# Recognizing a phage GIY-YIG domain with a minibinder

The site on this GIY-YIG domain-containing protein, from unclassified Caudoviricetes, mixes aliphatic and aromatic side chains with charged ones of both signs. A 65-residue minibinder must cover the nonpolar surface while leaving the charges access to water or a partner.

Target sequence: MQQAFHGETQYNKWSSTIWGRGKRKDVVTNGLYCIVHLGTGKFVMGRSKTVSKDVDQLIARIKGQASPWPKMNRLMEGDPENSNLELLEFPASQAEAKQIEGRIRIALKETKYSYLLLN

Starting binder: MRLSKEELDKLVEEAVEGLERGDTEAAKEVAKLAPDQEASAIITIMAKLKDKDKIKLFAKVLEEA

The two are predicted to dock like this:
């Protein structure tokens, strides 16, 4: 008999939705979000007490090149095959989300992947 | 390499569990993923690791891959 984690849905803390006209299955309140440009893997991240609601608004702004992130706005210009976005949502308390966000930011800066984080 | 969502989730969980015990084999497979899946996996693994030493171990694996 395999351990309880084998093949099971223990990954349900991670939620991923490709932006288009699809619907998110679950609403995330407190947590961390990442919005990933699918063609490049470059992303922005942030914390919110209403992640799913806030991300819907941010994605609309990103698609219109009117987001608060100039590097993401530039990335969305003039490259239609790379306009698709992936949303990663991580439910967490604000304290946990802040710690996770800080650790990701520092860790990426110490690797060859520092260019992926746009904010 | 491009994985299904289920395969990617399994690899991510195996990488986290391995890194927590010092086993880097699954984490090395992350570097072989297509760029968007690689990014998503890296972000998720870093979000799930519980201590700084394991995050540094993962970062080292990624640099050496």
């Amino acid at each position: 008999m395999q351990q309880a984690f084998h093949g099971e849905t223990q990954y349900n803390k991670w939620s991923s939705t490709i932006w288009g006209r699809g619907k998110r299955k679950d609403v995330v309140t407190n947590g961390l979000y990442c919005i990933v440009h699918l063609g490049t893997g470059k992303f922005v991240m942030g914390r919110s007490k209403t992640v799913s609601k806030d991300v819907d608004q941010l994605i609309a702004r990103i698609k219109g090149q009117a987001s608060p992130w100039p590097k993401m706005n530039r990335l969305m210009e003039g490259d239609p095959e790379n306009s698709n976005l992936e949303l990663l949502e991580f439910p967490a308390s604000q304290a946990e989300a802040k710690q996770i966000e800080g650790r990701i930011r520092i860790a990426l800066k110490e690797t060859k992947y520092s260019y992926l984080l746009l904010n | 390499m491009r994985l299904s969502k289920e395969e990617l989730d399994k690899l991510v969980e195996e990488a986290v569990e391995g890194l927590e015990r010092g086993d880097t084999e699954a984490a090395k497979e992350v570097a072989k993923l297509a760029p968007d899946q690689e990014a998503s996996a890296i972000i998720t693994i870093m979000a799930k690791l519980k201590d700084k030493d394991k995050i540094k171990l993962f970062a080292k694996v990624l640099e050496e891959a």

All structures and outcomes here are computed: a prediction, not an experiment, decides each verdict. Each mutant carries one or more swaps in the binder and is compared with the reference, the best design so far.

1. Mutant A39M; predicted target binding greatly diminished. Ala39, in binder helix 3, rests against target Gly41, whereas the methionine mutant finds no reliable placement. Glycine lets a neighbouring helix come very close, so there is probably little room for a longer side chain.

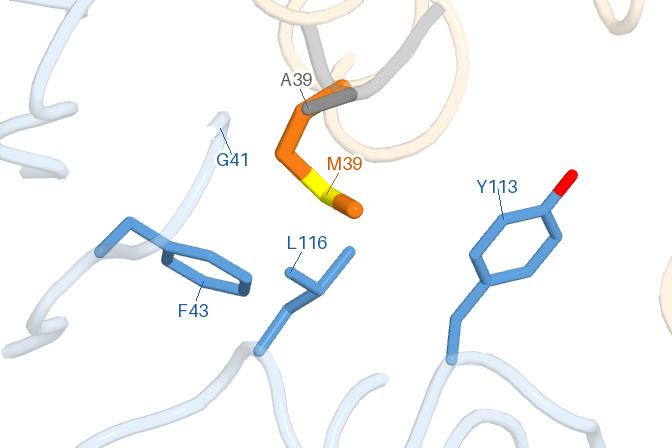
A39M near target Gly41, Phe43, Tyr113 and Leu116, with the old side chain gray, the new one orange and target residues blue. Throughout, dashed lines are the polar contacts of just the one model drawn; the text follows the consensus of the predictions, so the two can differ.

2. The I55T variant probably binds more strongly, by prediction. Ile55, in helix 4, lies against target Arg103; threonine only grazes Arg103 and Ala107, and the binder shifts. A smaller, more polar group may let it settle better beside the arginine. I55T enters the reference.

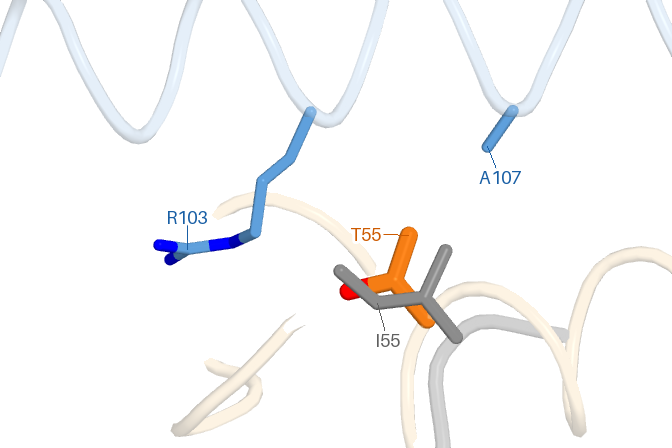
I55T with target Arg103 and Ala107.

3. Put simply, I43L, M46R and L49T together make this binder stick much less tightly in the model. In helix 3, Ile43 sits among target Cys34, Phe43, Leu88 and Phe90, and Met46 covers target Ile104, Ala107 and Leu108. The backbone of binder loop residue Leu49 hydrogen-bonds to target Arg103. The mutant has no dependable bound arrangement. A charge on a nonpolar patch is a plausible cause, but the swaps cannot be separated.

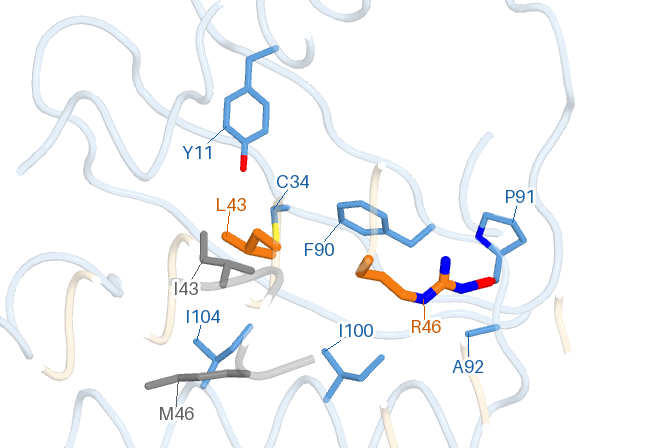
I43L and M46R with target Cys34, Phe90, Ile100 and Ile104.

4. T44Y on the target: predicted impairment. Thr44, in helix 3, touches target Phe90. Tyrosine also reaches Trp14 and Leu88, but the binder moves, suggesting that the ring is accommodated at the expense of the fit elsewhere.

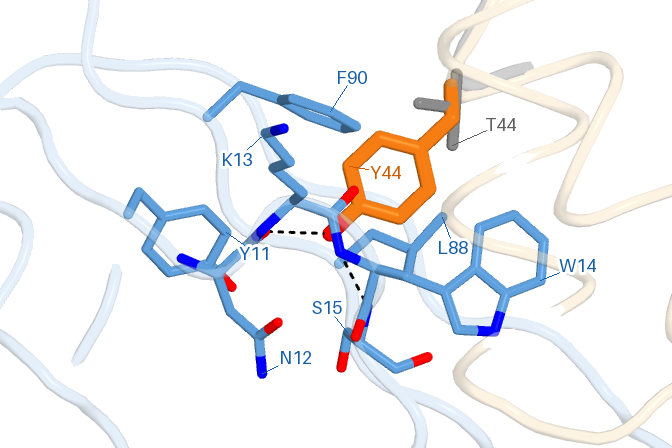
T44Y with target Trp14, Leu88 and Phe90.

5. For L49D, predicted binding to the target is higher. Both loop residues hydrogen-bond to target Arg103 through the backbone, so the contacts do not explain the gain. Aspartate may suit the nearby positive charge, although no salt bridge appears. L49D is carried forward.

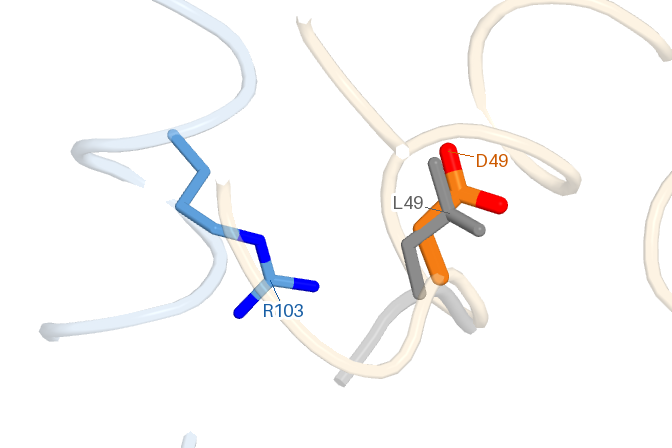
L49D with target Arg103.

6. Mutant S40R; computed target binding sharply diminished. Ser40, in helix 3, hydrogen-bonds to target Glu86. Arginine forms a salt bridge there and leans on Leu88, but binder Ile43 and Ala47 both lose target Phe90, with Ala47 now meeting Trp14. The ion pair apparently cannot repay the disturbed nonpolar packing.

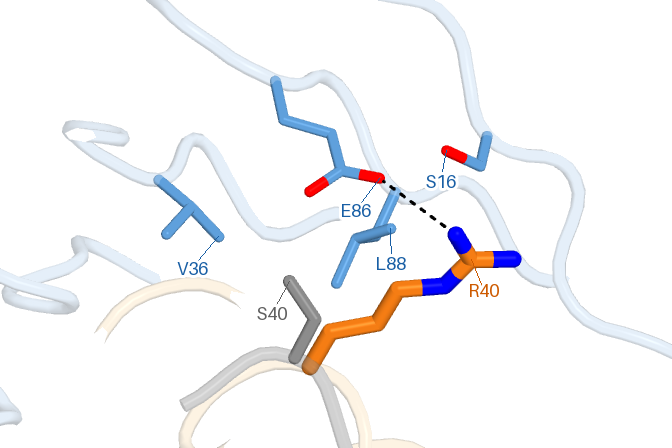
S40R with target Ser16, Val36, Glu86 and Leu88.

7. The M46A, K48R, A59M variant is predicted to bind more strongly. Ala46 gives up target Ala107 and Leu108 but keeps Ile104 and the backbone hydrogen bond to Arg103. Lys48 lies on target Trp14, whereas Arg48 has no lasting contact. In helix 4, Met59 settles against target Thr111 and Tyr113, where alanine only brushes Ala107 and Thr111. Binder Ile43 gains target Ile104, while hydrogen bonds from binder Ser40, Asp49 and Ala65 disappear. Redistributed bulk may improve the fit, though this mutant cannot apportion credit. All three swaps join the reference.

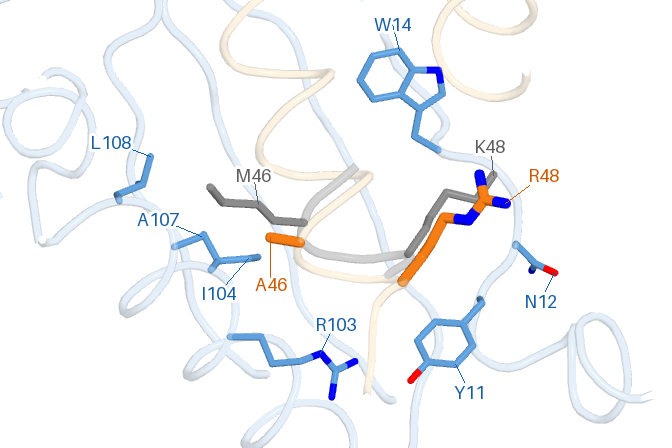
M46A and K48R with target Trp14, Arg103, Ile104, Ala107 and Leu108.

8. Put simply, E38Y is expected to make this binder stick far less tightly. Glu38, in helix 3, both touches and hydrogen-bonds to target Tyr113; tyrosine keeps only the packing. Binder Ile42 also loses Tyr113, and binder Pro35 loses target Thr40. The rigid ring may unsettle its neighbours.

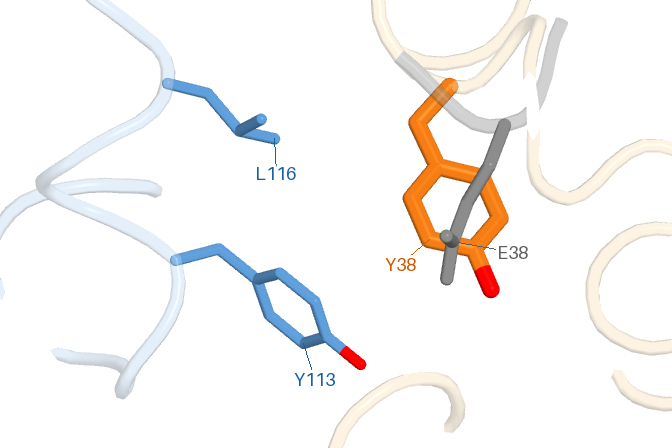
E38Y with target Tyr113 and Leu116.

9. A46G on the target: probable impairment, as modelled. The backbone hydrogen bond to target Arg103 survives, but contact with Ile104 goes with the methyl group, and binder Lys52 leaves Arg103. Glycine likely leaves a gap and makes helix 3 less stable.

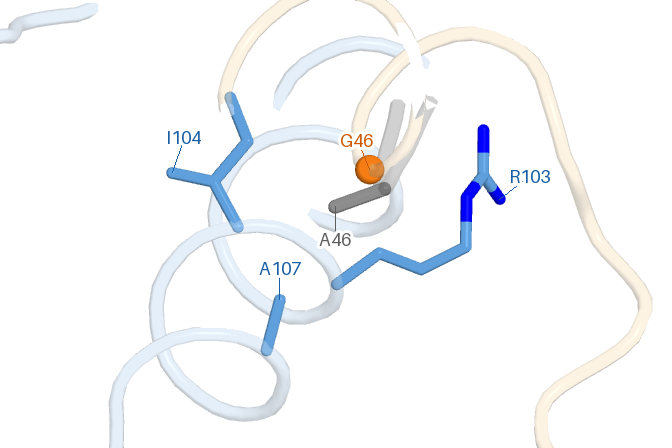
A46G with target Arg103, Ile104 and Ala107.

10. For D36G, computed binding to the target is steady. Asp36, early in helix 3, touches target Leu38 and sits near the like charge of Glu86. Glycine removes that charge and forms a main-chain hydrogen bond with Leu38. Either the effects cancel or both are small, and the reference keeps Asp36.

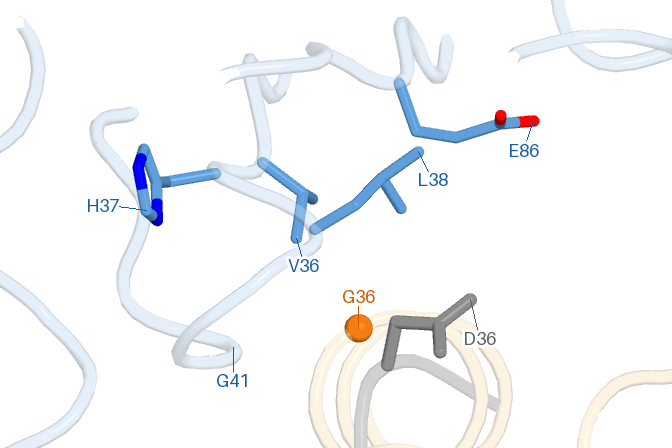
D36G with target Leu38, Gly41 and Glu86.

11. Mutant L8Q, A39V, E63L; predicted target binding much diminished. Position 8, in helix 1, has no persistent contact before or after. Val39 meets target Phe43 and Leu116 instead of Gly41. In helix 4, Leu63 touches target Glu110, abandoning the glutamate's packing on Thr111 and Lys112 and its hydrogen bond to the Lys112 backbone. The binder shifts, and its Met59 leaves target Tyr113. Crowding at 39 would agree with A39M, but any of the swaps could contribute.

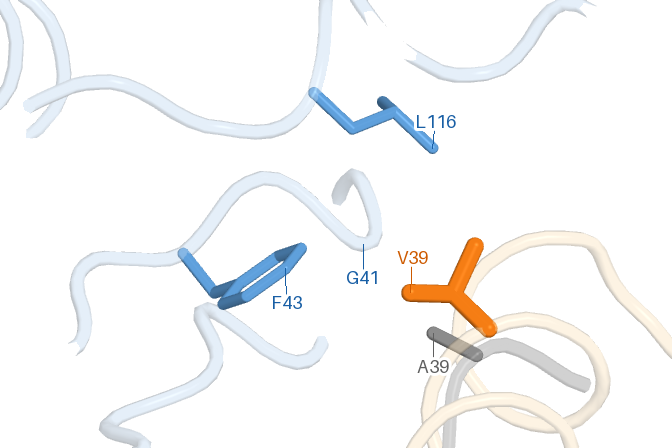
A39V with target Gly41, Phe43 and Leu116.

12. The I42T variant probably binds far less strongly, according to the model. Ile42, in helix 3, presses against the ring of target Tyr113, while threonine merely skims Leu108. The loss of nonpolar cover seems to outweigh a new backbone hydrogen bond from binder Leu62 to Tyr113.

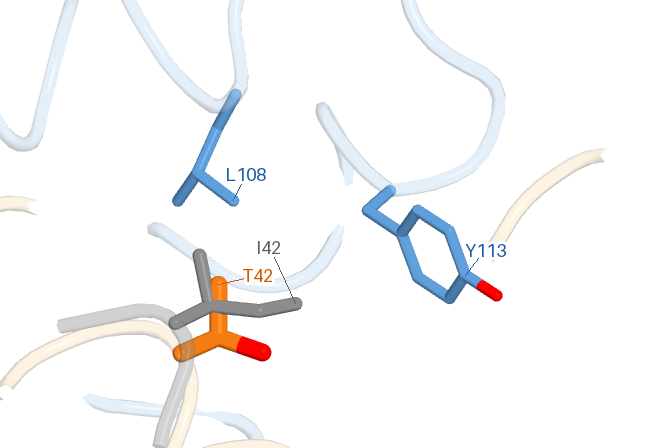
I42T with target Leu108 and Tyr113.

13. Put simply, E63P makes this binder stick much less tightly in the prediction. Proline hydrogen-bonds to target Lys112 through its own backbone, but lacks the glutamate's side-chain hydrogen bond and its packing against Thr111 and Lys112. Having no amide hydrogen, it may also distort the end of helix 4.

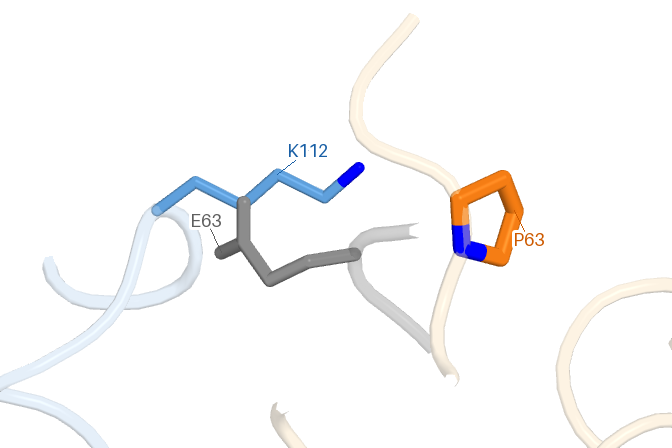
E63P with target Lys112, the old binder overlaid on the new pose.

14. A46M on the target: large predicted impairment. Restoring methionine recovers target Leu108, but the binder shifts. Its Ile43 loses target Ile104, and its Ala47 and Lys52 lose Arg103, although Ser40 and Asp49 regain hydrogen bonds. This reversal isolates position 46: in the present background alanine is preferred, probably because it lets the neighbouring residues approach the target helix.

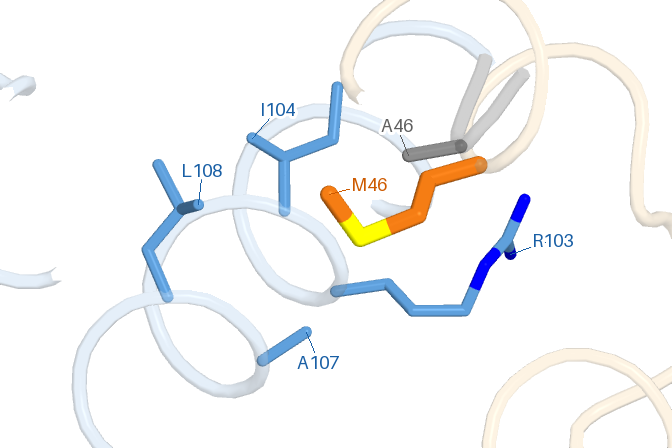
A46M with target Arg103, Ile104, Ala107 and Leu108.

15. For A39E, modelled binding to the target is far lower. Glutamate leaves target Gly41 for a salt bridge with Arg103 and contact with Ile104. The binder is displaced, and its Pro35, Asp36 and Glu38 lose target Thr40, Leu38 and Tyr113, respectively. Again, the original arrangement seems to have room only for a small residue at 39.

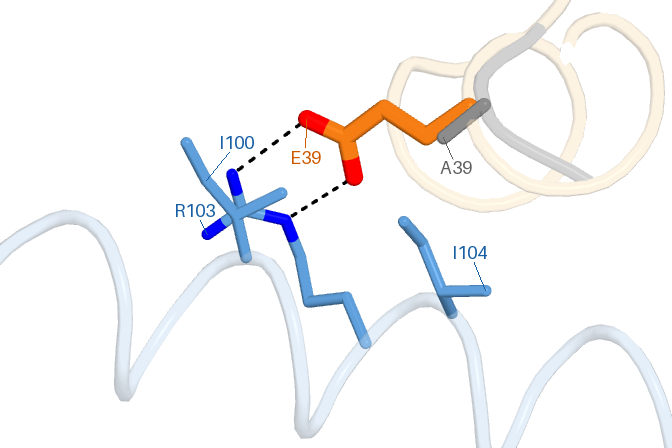
A39E with target Ile100, Arg103 and Ile104, the old binder overlaid on the new pose.

16. Mutant V12F, I42L, A46M; predicted target binding diminished. Phe12, in helix 1, reaches target Trp14, where valine has no steady partner, and Leu42 keeps target Tyr113. Met46 spreads over target Ile104, Ala107 and Leu108 but loses the backbone bond to Arg103. Binder Glu63 gains target Tyr113 as Glu38 loses it, and binder Ile43 leaves target Cys34. The setback is milder than for A46M alone, so the other swaps may jointly compensate in part.

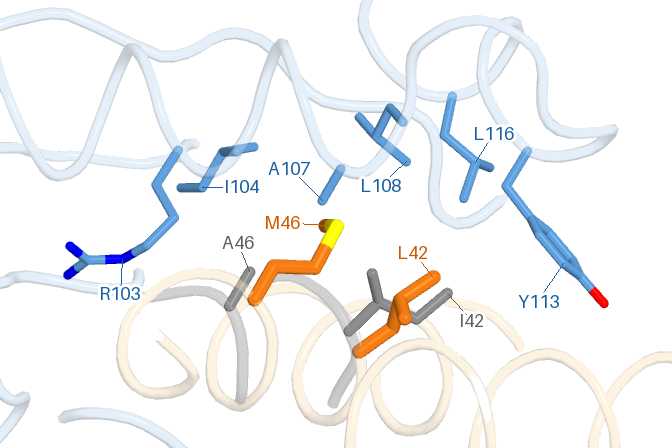
A46M and I42L with target Arg103, Ile104, Ala107, Leu108 and Tyr113.

17. The E38K variant is expected to bind about as strongly. Lysine lies against target Tyr113 without the glutamate's hydrogen bond, and binder Leu62 gains a backbone bond to that tyrosine. Since charge reversal is tolerated, the trouble with E38Y is more likely its shape than the missing bond. The reference retains Glu38.

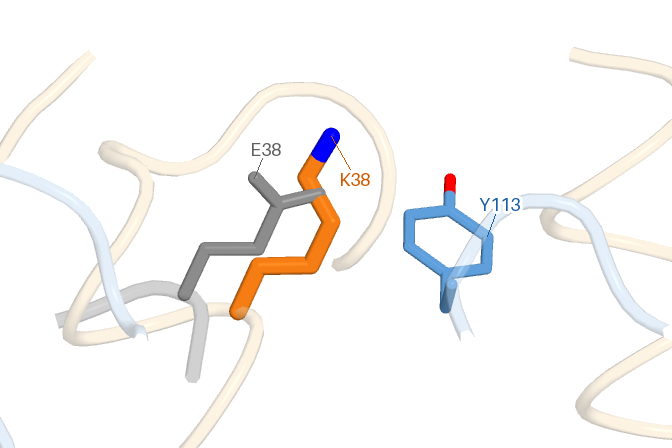
E38K with target Tyr113.

18. Put simply, L8F leaves this binder sticking much as before in the model. Leu8 makes no lasting target contact, and phenylalanine only just reaches target Tyr11, presumably too lightly to matter. The swap is not kept.

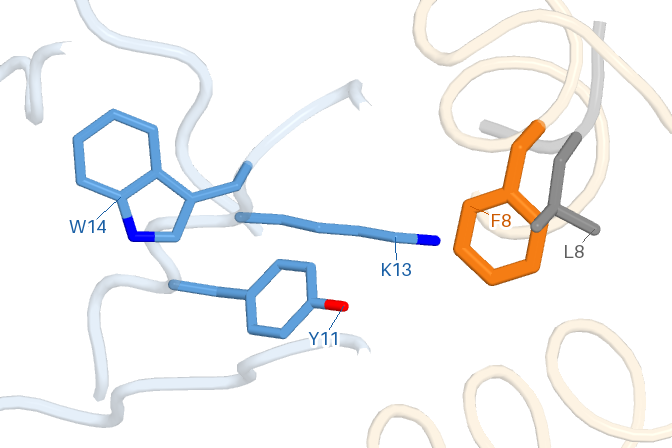
L8F with target Tyr11, Lys13 and Trp14.

19. S40D on the target: probable wash, as computed. Ser40 by now only brushes target Val36 and Leu88. Aspartate brings a like charge near target Glu86 without evident cost, which, set against S40R, suggests that size matters more than charge here. Ser40 stays.

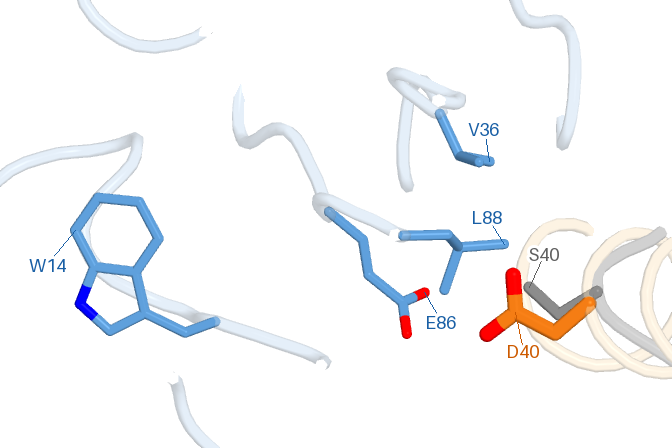
S40D with target Trp14, Val36, Glu86 and Leu88.

The best design is mutant 7, which carries M46A, K48R, L49D, I55T and A59M. It is predicted to bind far better than the starting binder, with a confidently modelled interface.

Its sequence: MRLSKEELDKLVEEAVEGLERGDTEAAKEVAKLAPDQEASAIITIAARDKDKDKTKLFMKVLEEA

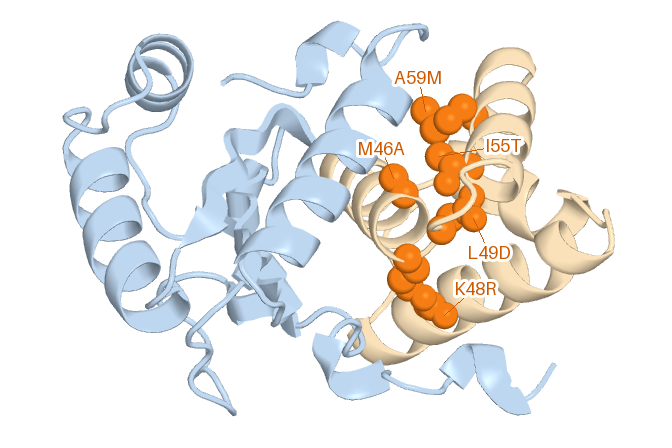
The whole final complex, with the target pale blue, the binder pale orange and side chains that differ from the start as orange spheres.

The predictions favor a binder whose helix 3 lies close to the target. Binder Ile43 sits at the centre, among target Cys34, Phe43, Leu88, Phe90 and Ile104, although it is never varied alone. Alanine suits binder position 39, opposite target Gly41, and position 46, opposite Ile104, where methionine appears too large and glycine too small. Target Tyr113 calls for nonpolar cover, supplied by binder Ile42 with Met59 and Leu62. Binder Glu63 holds the target's Thr111–Lys112 loop, and near target Arg103 the model prefers threonine at binder position 55 and aspartate at 49.

Binder positions 36, 38 and 40 tolerate some changes of charge. The predictions disfavor larger residues at 39, arginine at 40, tyrosine at 38 or 44, threonine at 42 and proline at 63. Here, a salt bridge or an extra aromatic contact gained by disturbing the close fit comes out as a net loss.